# Mutations at the interface between a nanobody and ribosomal protein bS6

The target was the small ribosomal subunit protein bS6 from Chloroflexota.

Target sequence: MRDYEMIFIVHPEVDREGLSGVVEEVKGLIEANGGTVRKVEPWGLRRLAYPIQKVREGHYVYMELGLEPDGVAKVERGLKLKEQVIRHLIVRIEE

Starting nanobody, numbered sequentially along the chain: QVQLVESGGGLVQPGRSLRLSCAASGYSSNFLLMAWYRQAPGKQRELVASILYDGVTNYADSVKGRFTISRDNGKNTVYLQMNSLKPEDTAVYYCNVGSRKYWGQGTQVTVSS

The two are predicted to dock like this:
């Protein structure tokens, strides 16, 4: 089990209830692949550094994760299938 | 091993400026979140500012408009520009990377007449 940081960005048109649902789906994806969600920190609606899919903002969600090394690729594949998630980045925290 | 080297602290008069720097080595450009915290005597360590790899920032309400966090991903370095300093800003300032896992040694900032 290694530590990771993740940020993912949810489409700005997703409402408050929908955002909560996306967060729960992402947690479920991580857990289904043997991972642990250690922290969830919503940052709210923020301007993007550059536009994605013709939008200039999105809901930023920061997470701290525990994943096995082979779990990262599985989680990333699941995130790519989520249409409401317009961007993600997972980075390992080295000890 | 990740190592953090902080600099830029000191004693200054109210209304003056300081710029803190923190260079991270050992596991560079992969940190998504870099942050500055501070701890005044007898108080808990509190977040001052944080910055994501793509430049999105977050600030404590007490420092908004006065402090600016920035980062240079090529040098794996995070900065805190502190303008209009007040006595209430007196604290040891710590840089943090890897969520709450890696901390610098701290640099003292004292704002007093």

All structures were predicted, and every effect on binding reported here came from computation rather than experiment.

## CDR2 and CDR1 against the target's β-sheet

The first variant changed binder Val56 to Gly, and the modelled interface deteriorated sharply. In the starting design, this CDR2 valine rested against target Trp43, Arg46 and Tyr60, whereas the variant could not be placed reliably on the target. Glycine has no side chain and loosens the backbone, so the mutation probably both emptied this site and made the loop more mobile.

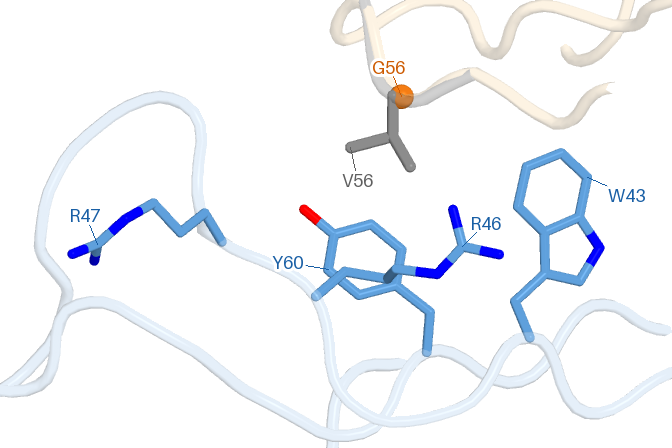
Val56 to Gly, laid onto the earlier pose near target Trp43, Arg46, Arg47 and Tyr60, with the old side chain gray, the new one orange and target residues blue. Dashes in these pictures mark polar contacts in a single prediction; the text follows the consensus of the predictions, so the two can differ.

Mutating binder Leu52 to Pro together with Val56 to Ala gave what was expected to be a much weaker binder. Both original CDR2 residues lay against target Trp43 and Tyr60, and no dependable binding mode emerged without them. Alanine offers little surface to aromatic rings and proline can distort a strand, but their effects could not be separated.

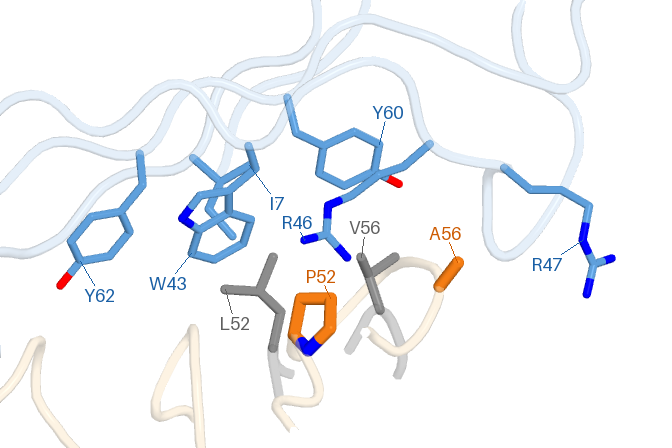
Leu52 to Pro and Val56 to Ala, with target residues including Trp43, Arg46 and Tyr60.

In CDR1, changing binder Leu33 to Gln made the modelled interface deteriorate. The leucine hydrogen-bonded through its backbone to target Glu5 and set its side chain against target Trp43 and Tyr62. The variant's position was uncertain, but a polar amide was plausibly a poorer partner for those rings.

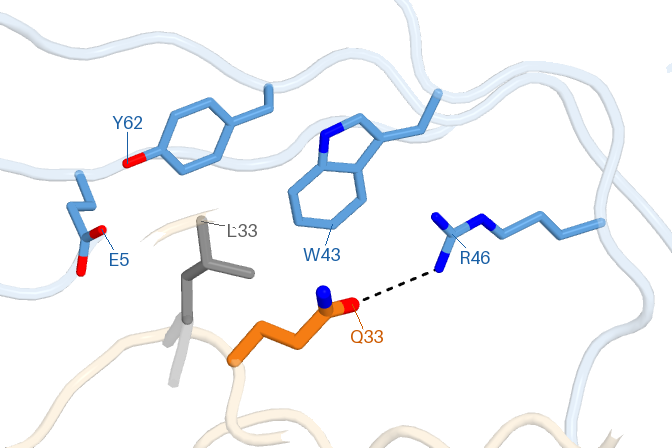
Leu33 to Gln, with target Glu5, Trp43, Arg46 and Tyr62.

Binder Leu33 to Phe was expected to bind far more weakly, and it too lacked a trustworthy placement. Since phenylalanine is also nonpolar, hydrophobicity alone appeared insufficient. Its larger, rigid ring may not have fitted the space that leucine occupied beside target Trp43 and Tyr62.

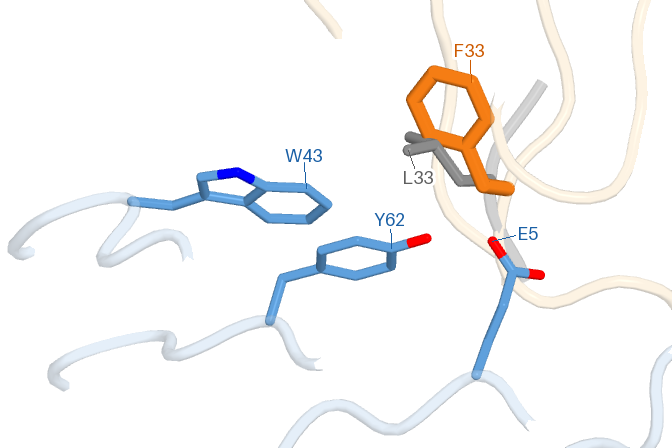
Leu33 to Phe, with target Glu5, Trp43 and Tyr62.

When binder Leu32 to Tyr was combined with Thr57 to Tyr, the modelled interface deteriorated severely. Leu32 of CDR1 had nestled among target Glu5, Met6, Leu89 and Val91, with a backbone hydrogen bond to Glu5, while Thr57 of CDR2 bonded through its backbone to target Arg46. No reliable complex was obtained. Crowding at the well-surrounded position 32 was a reasonable explanation, although neither mutation was tested alone.

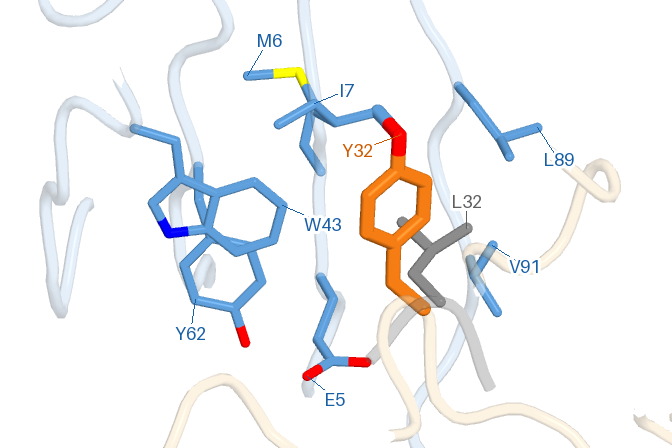
Leu32 to Tyr, with target residues including Glu5, Met6, Leu89 and Val91.

A much weaker binder was also expected from binder Asn58 to Val. The CDR2 asparagine lay against target Trp43, and its replacement left the binding mode unresolved. Valine branches close to the backbone and lacks the flat, polar amide, either of which might have mattered beside the tryptophan.

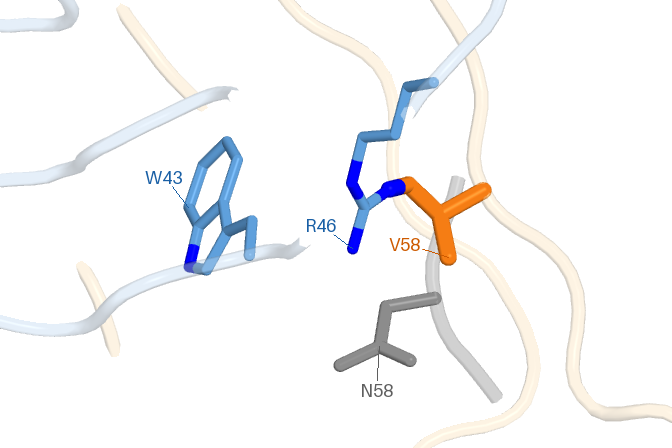
Asn58 to Val, with target Trp43 and Arg46.

With binder Val56 to Thr, the modelled interface again deteriorated greatly, and the nanobody could not be positioned with confidence. Threonine has nearly the shape of valine but exchanges a methyl group for a hydroxyl. That short polar group may have given up nonpolar contact with target Trp43, Arg46 and Tyr60 without reaching a hydrogen-bonding partner.

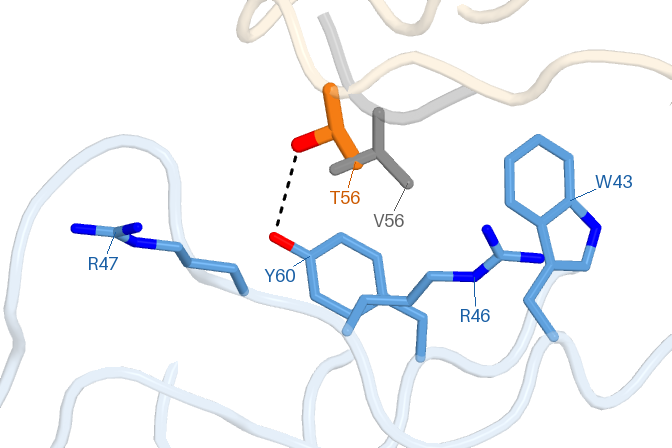
Val56 to Thr, with target Trp43, Arg46, Arg47 and Tyr60.

The variant pairing binder Leu33 to Ile with Asn58 to Thr was expected to be a weaker binder. Ile33 kept contact with target Trp43 but lost Tyr62 and the backbone bond to Glu5, while Thr58 lay against target Arg46 and Tyr60 instead of Trp43.

The whole nanobody shifted. Binder Asp54 gained a salt bridge to target Arg87 and contact with Leu89, and binder Thr57 formed a backbone hydrogen bond with target Ala49. However, binder Leu32 lost its bond to target Glu5, and binder Leu52 left target Trp43 and Tyr60. The new contacts apparently did not compensate, and the starting sequence remained the working design.

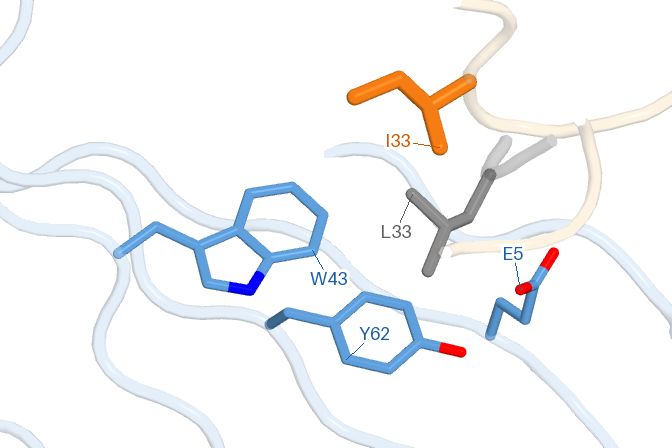
Leu33 to Ile, with target Glu5, Trp43 and Tyr62.

## CDR3 and the target's C-terminal tail

Changing binder Tyr102 to Leu improved the modelled interface greatly. The CDR3 tyrosine had hydrogen-bonded to the backbone of target Glu94 and Glu95, whereas leucine only grazed Glu94, and the salt bridge from binder Lys101 to target Glu95 also disappeared.

The gains lay elsewhere. Binder Val2, in the framework, came to rest against both glutamates, and binder Ser28 of CDR1 formed a backbone hydrogen bond to target Glu94. The smaller side chain may have allowed the target's tail to settle against these residues. This variant became the working design.

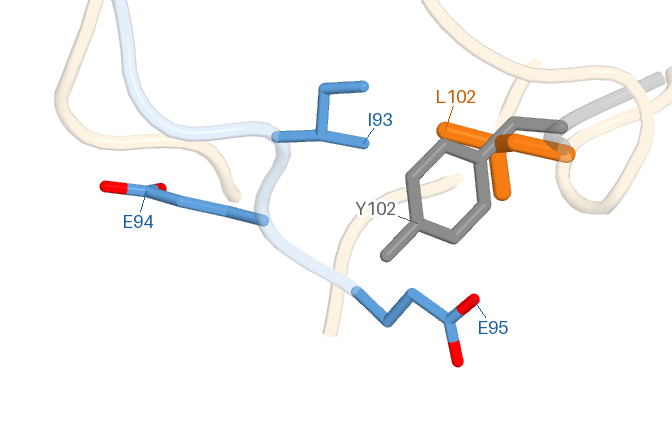
Tyr102 to Leu, with target Ile93, Glu94 and Glu95.

## The aromatic patch around target Trp43

On this background, binder Leu33 to Glu was expected to be a far weaker binder, and it yielded no credible placement. The mutation would have put a negative charge where leucine met target Trp43 and Tyr62, close to the acidic target Glu5. Both the cost of burying a carboxylate and charge repulsion could have contributed.

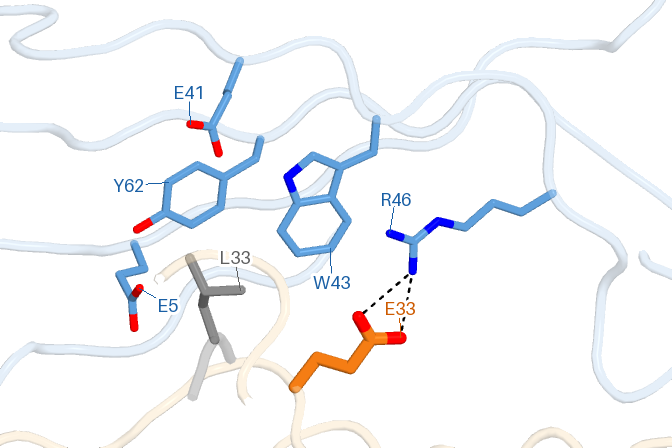
Leu33 to Glu, with target Glu5, Glu41, Trp43, Arg46 and Tyr62.

Binder Val56 to Asn and Thr57 to Tyr, introduced together, improved the modelled interface. Asn56 gave up the valine's contact with target Trp43 but stayed against Arg46 and Tyr60, and it added hydrogen bonds to Tyr60 and the backbone of target Arg47. Tyr57 simply preserved the backbone bond to target Arg46.

The amide may have reached partners that the shorter threonine could not, although the gain could not be assigned to either mutation alone. The tolerance of Tyr57 here also cast suspicion on Tyr32 in the earlier double mutant. Both mutations entered the working design.

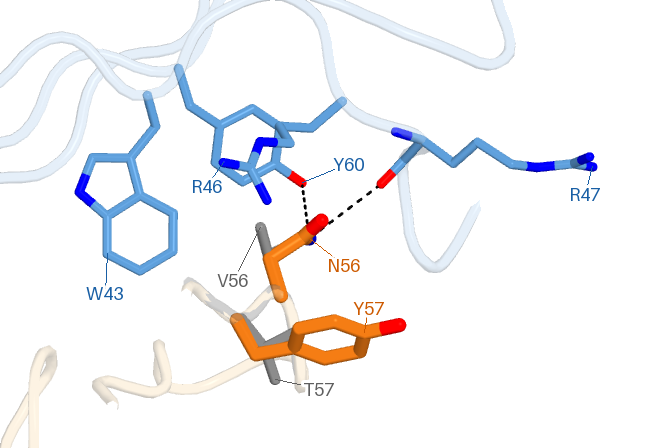
Val56 to Asn and Thr57 to Tyr, with target Trp43, Arg46, Arg47 and Tyr60.

The modelled interface deteriorated markedly when binder Leu52 was changed to Tyr. In the working design, this leucine sat among target Ile7, Trp43 and Tyr60, but the variant had no dependable pose. A long, rigid phenol was probably too large for a site already lined by bulky rings.

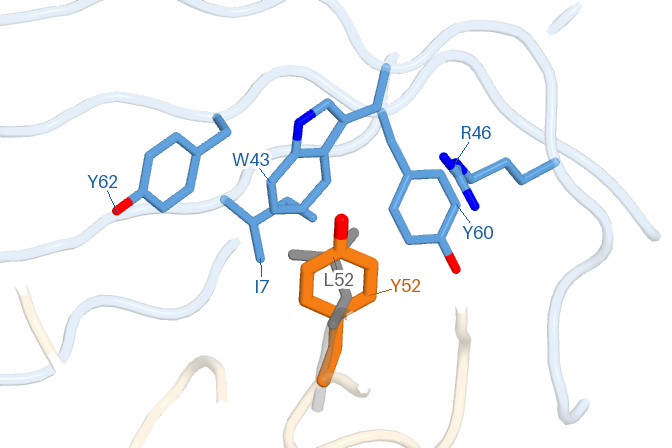
Leu52 to Tyr, with target residues including Ile7, Trp43 and Tyr60.

## CDR3 and CDR1 along the target's strands

Binder Gly98 to Arg produced what was expected to be a much weaker binder. The CDR3 glycine had only brushed target Glu5, Tyr62, Glu64 and Ile93. Arginine formed a salt bridge with target Glu41, but also came close to the like-charged target Lys39.

Meanwhile, binder Val2 lost contact with target Glu95, binder Ser28 lost its backbone bond to target Glu94, and binder Ser50 left target Trp43. Accommodating the long side chain seemed to cost more across the interface than the salt bridge returned.

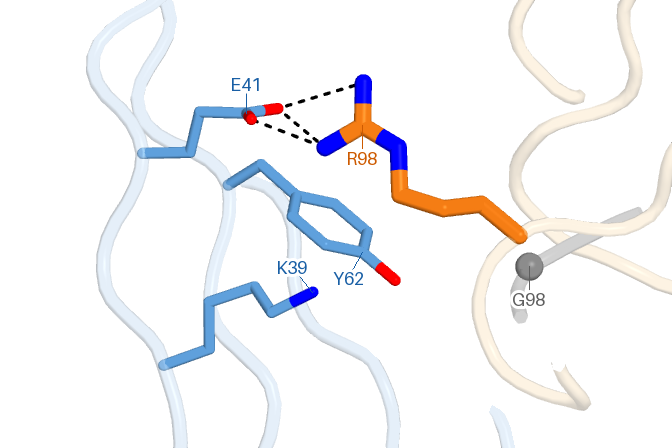
Gly98 to Arg, with the old binder laid onto the new pose beside target Lys39, Glu41 and Tyr62.

Binder Leu33 to Glu was then repeated in the current working design, and the modelled interface once more deteriorated severely. The leucine's contacts with target Glu5, Trp43 and Tyr62 again gave way to an uncertain placement. The changes in CDR2 had evidently not made a charge acceptable here.

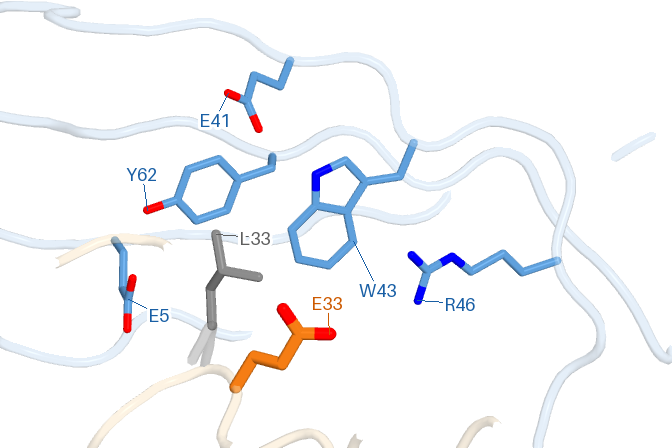
Leu33 to Glu, drawn with target Glu5, Glu41, Trp43, Arg46 and Tyr62.

Combining binder Asn30 to Trp with Asn56 to Gln left the modelled interface essentially unchanged. In CDR1, Trp30 leaned on target Leu89, where asparagine had only skimmed target Val91. Gln56 retained contact with target Arg46 and Tyr60 and the bond to the Arg47 backbone, and it reached Trp43 but lost the hydrogen bond to Tyr60. Either amide thus appeared acceptable at position 56, though opposing effects of the two mutations could not be excluded. Neither was kept.

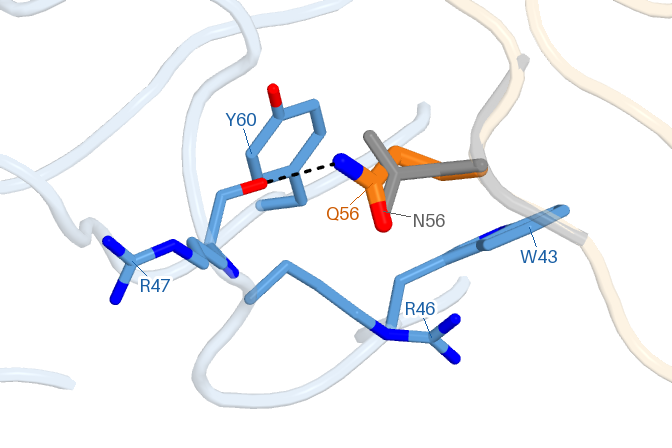
Asn56 to Gln, with target Trp43, Arg46, Arg47 and Tyr60.

Binder Asn30 to Thr was expected to bind about as well as the working design and was not retained. Like asparagine, threonine made only marginal contact with target Val91, consistent with a peripheral position that contributed little.

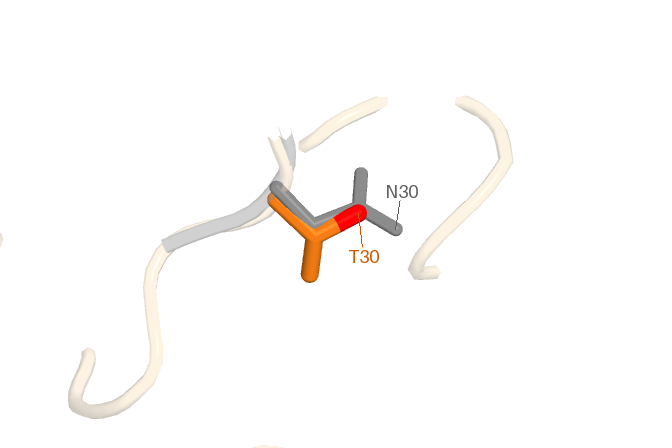
Asn30 to Thr, with no target residue close enough to be drawn.

## The turns of the binding loops

At the tip of CDR2, binder Tyr53 to Trp with Asp54 to Gly caused a large deterioration of the modelled interface. Tyr53 had rested on target Ile7 and Leu89, and Asp54 had lain against target Tyr60 and hydrogen-bonded to it. The variant could not be placed reliably. The bulkier ring, the loss of the aspartate or added flexibility in the turn could each have been responsible.

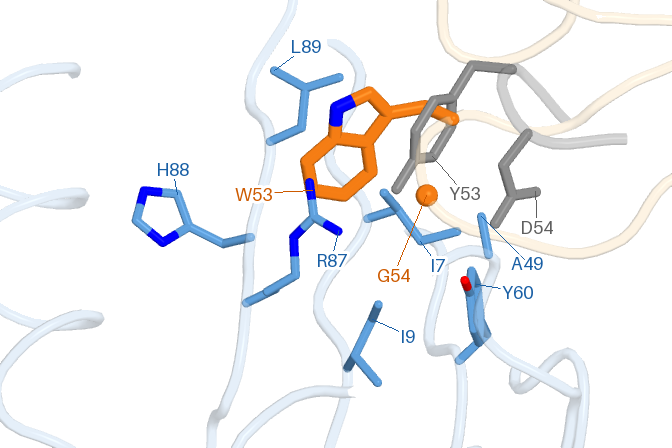
Tyr53 to Trp and Asp54 to Gly, with target residues including Ile7, Tyr60, Arg87 and Leu89.

For binder Ser99 to Pro, the expectation was a far weaker binder. The CDR3 serine lay against target Ile93 in the working design, whereas the variant had no convincing binding mode. Proline restricts backbone angles and lacks an amide hydrogen, so it may have forced this short loop out of shape.

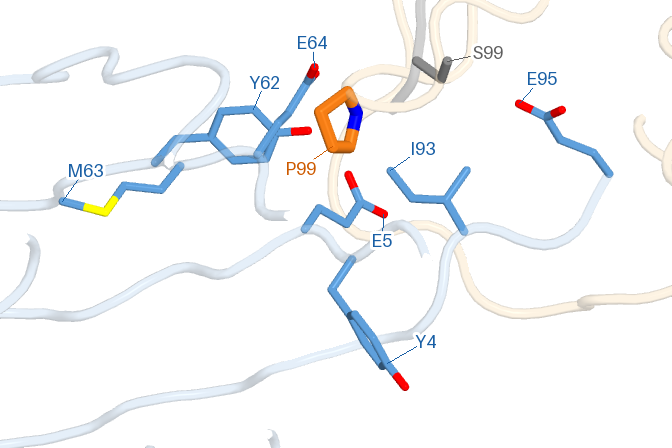
Ser99 to Pro, laid onto the earlier pose near target residues including Glu5, Glu64 and Ile93.

Changing binder Phe31 to Gln improved the modelled interface, and the mutation was kept. Both the old and the new CDR1 residue made only slight contact with target Glu5, so the contacts did not explain the gain.

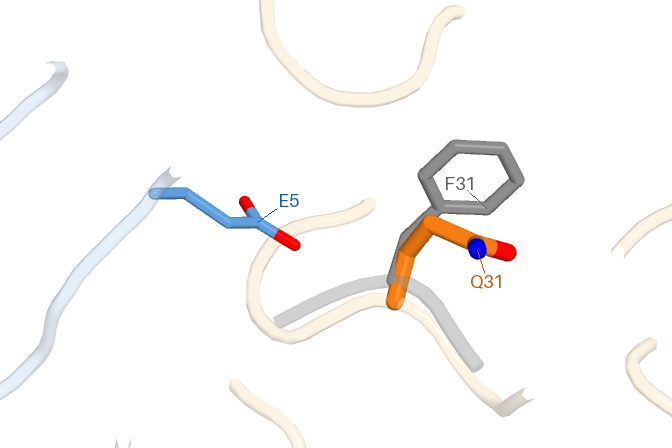
Phe31 to Gln, with target Glu5.

## The interface as a whole

The best design carried Phe31 to Gln, Val56 to Asn, Thr57 to Tyr and Tyr102 to Leu. Its interface was modelled with confidence, and it was expected to be a much stronger binder than the starting nanobody.

Final sequence: QVQLVESGGGLVQPGRSLRLSCAASGYSSNQLLMAWYRQAPGKQRELVASILYDGNYNYADSVKGRFTISRDNGKNTVYLQMNSLKPEDTAVYYCNVGSRKLWGQGTQVTVSS

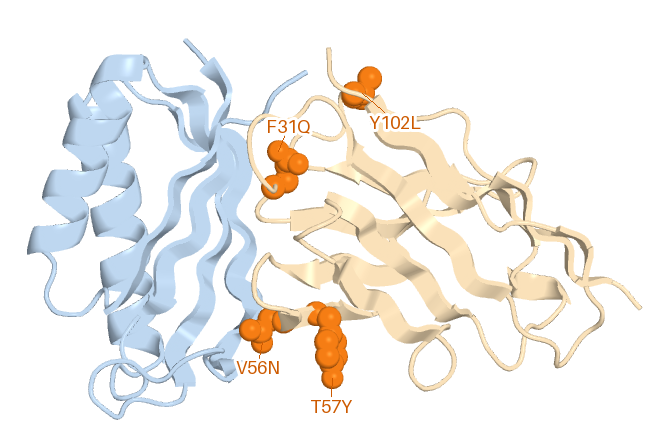
The final complex, with the target pale blue, the binder pale orange and the side chains that differ from the start as orange spheres.

The predictions favored a core of medium-sized nonpolar side chains against the target's sheet. Binder Leu33 met target Trp43 and Tyr62, and binder Leu52 met target Ile7, Trp43 and Tyr60. Binder Leu32 covered target Met6, Ile7, Leu89 and Val91, and the backbone at binder positions 32 and 33 bonded to target Glu5. Every variant that replaced one of these leucines fared worse, although some carried a second mutation.

Beside this core, the models favored side chains able to form hydrogen bonds. These were an amide at binder position 56, reaching the backbone of target Arg47, together with binder Asp54 at target Tyr60, binder Tyr53 at target Arg87, and binder Asn58 at target Trp43 and Arg46. At the target's acidic tail, leucine was preferred to tyrosine at binder position 102, with binder Val2 and Ser28 engaging target Glu94 and binder Lys101 pairing with target Asp3. Glutamine was preferred to phenylalanine at binder position 31, while position 30 appeared permissive.

The predictions argued against polar, acidic or aromatic residues at binder position 33, tyrosine at 52, glycine or threonine at 56, valine at 58, arginine at 98 and proline at 99. More generally, they did not favor a new salt bridge when it came at the expense of established packing and backbone hydrogen bonds.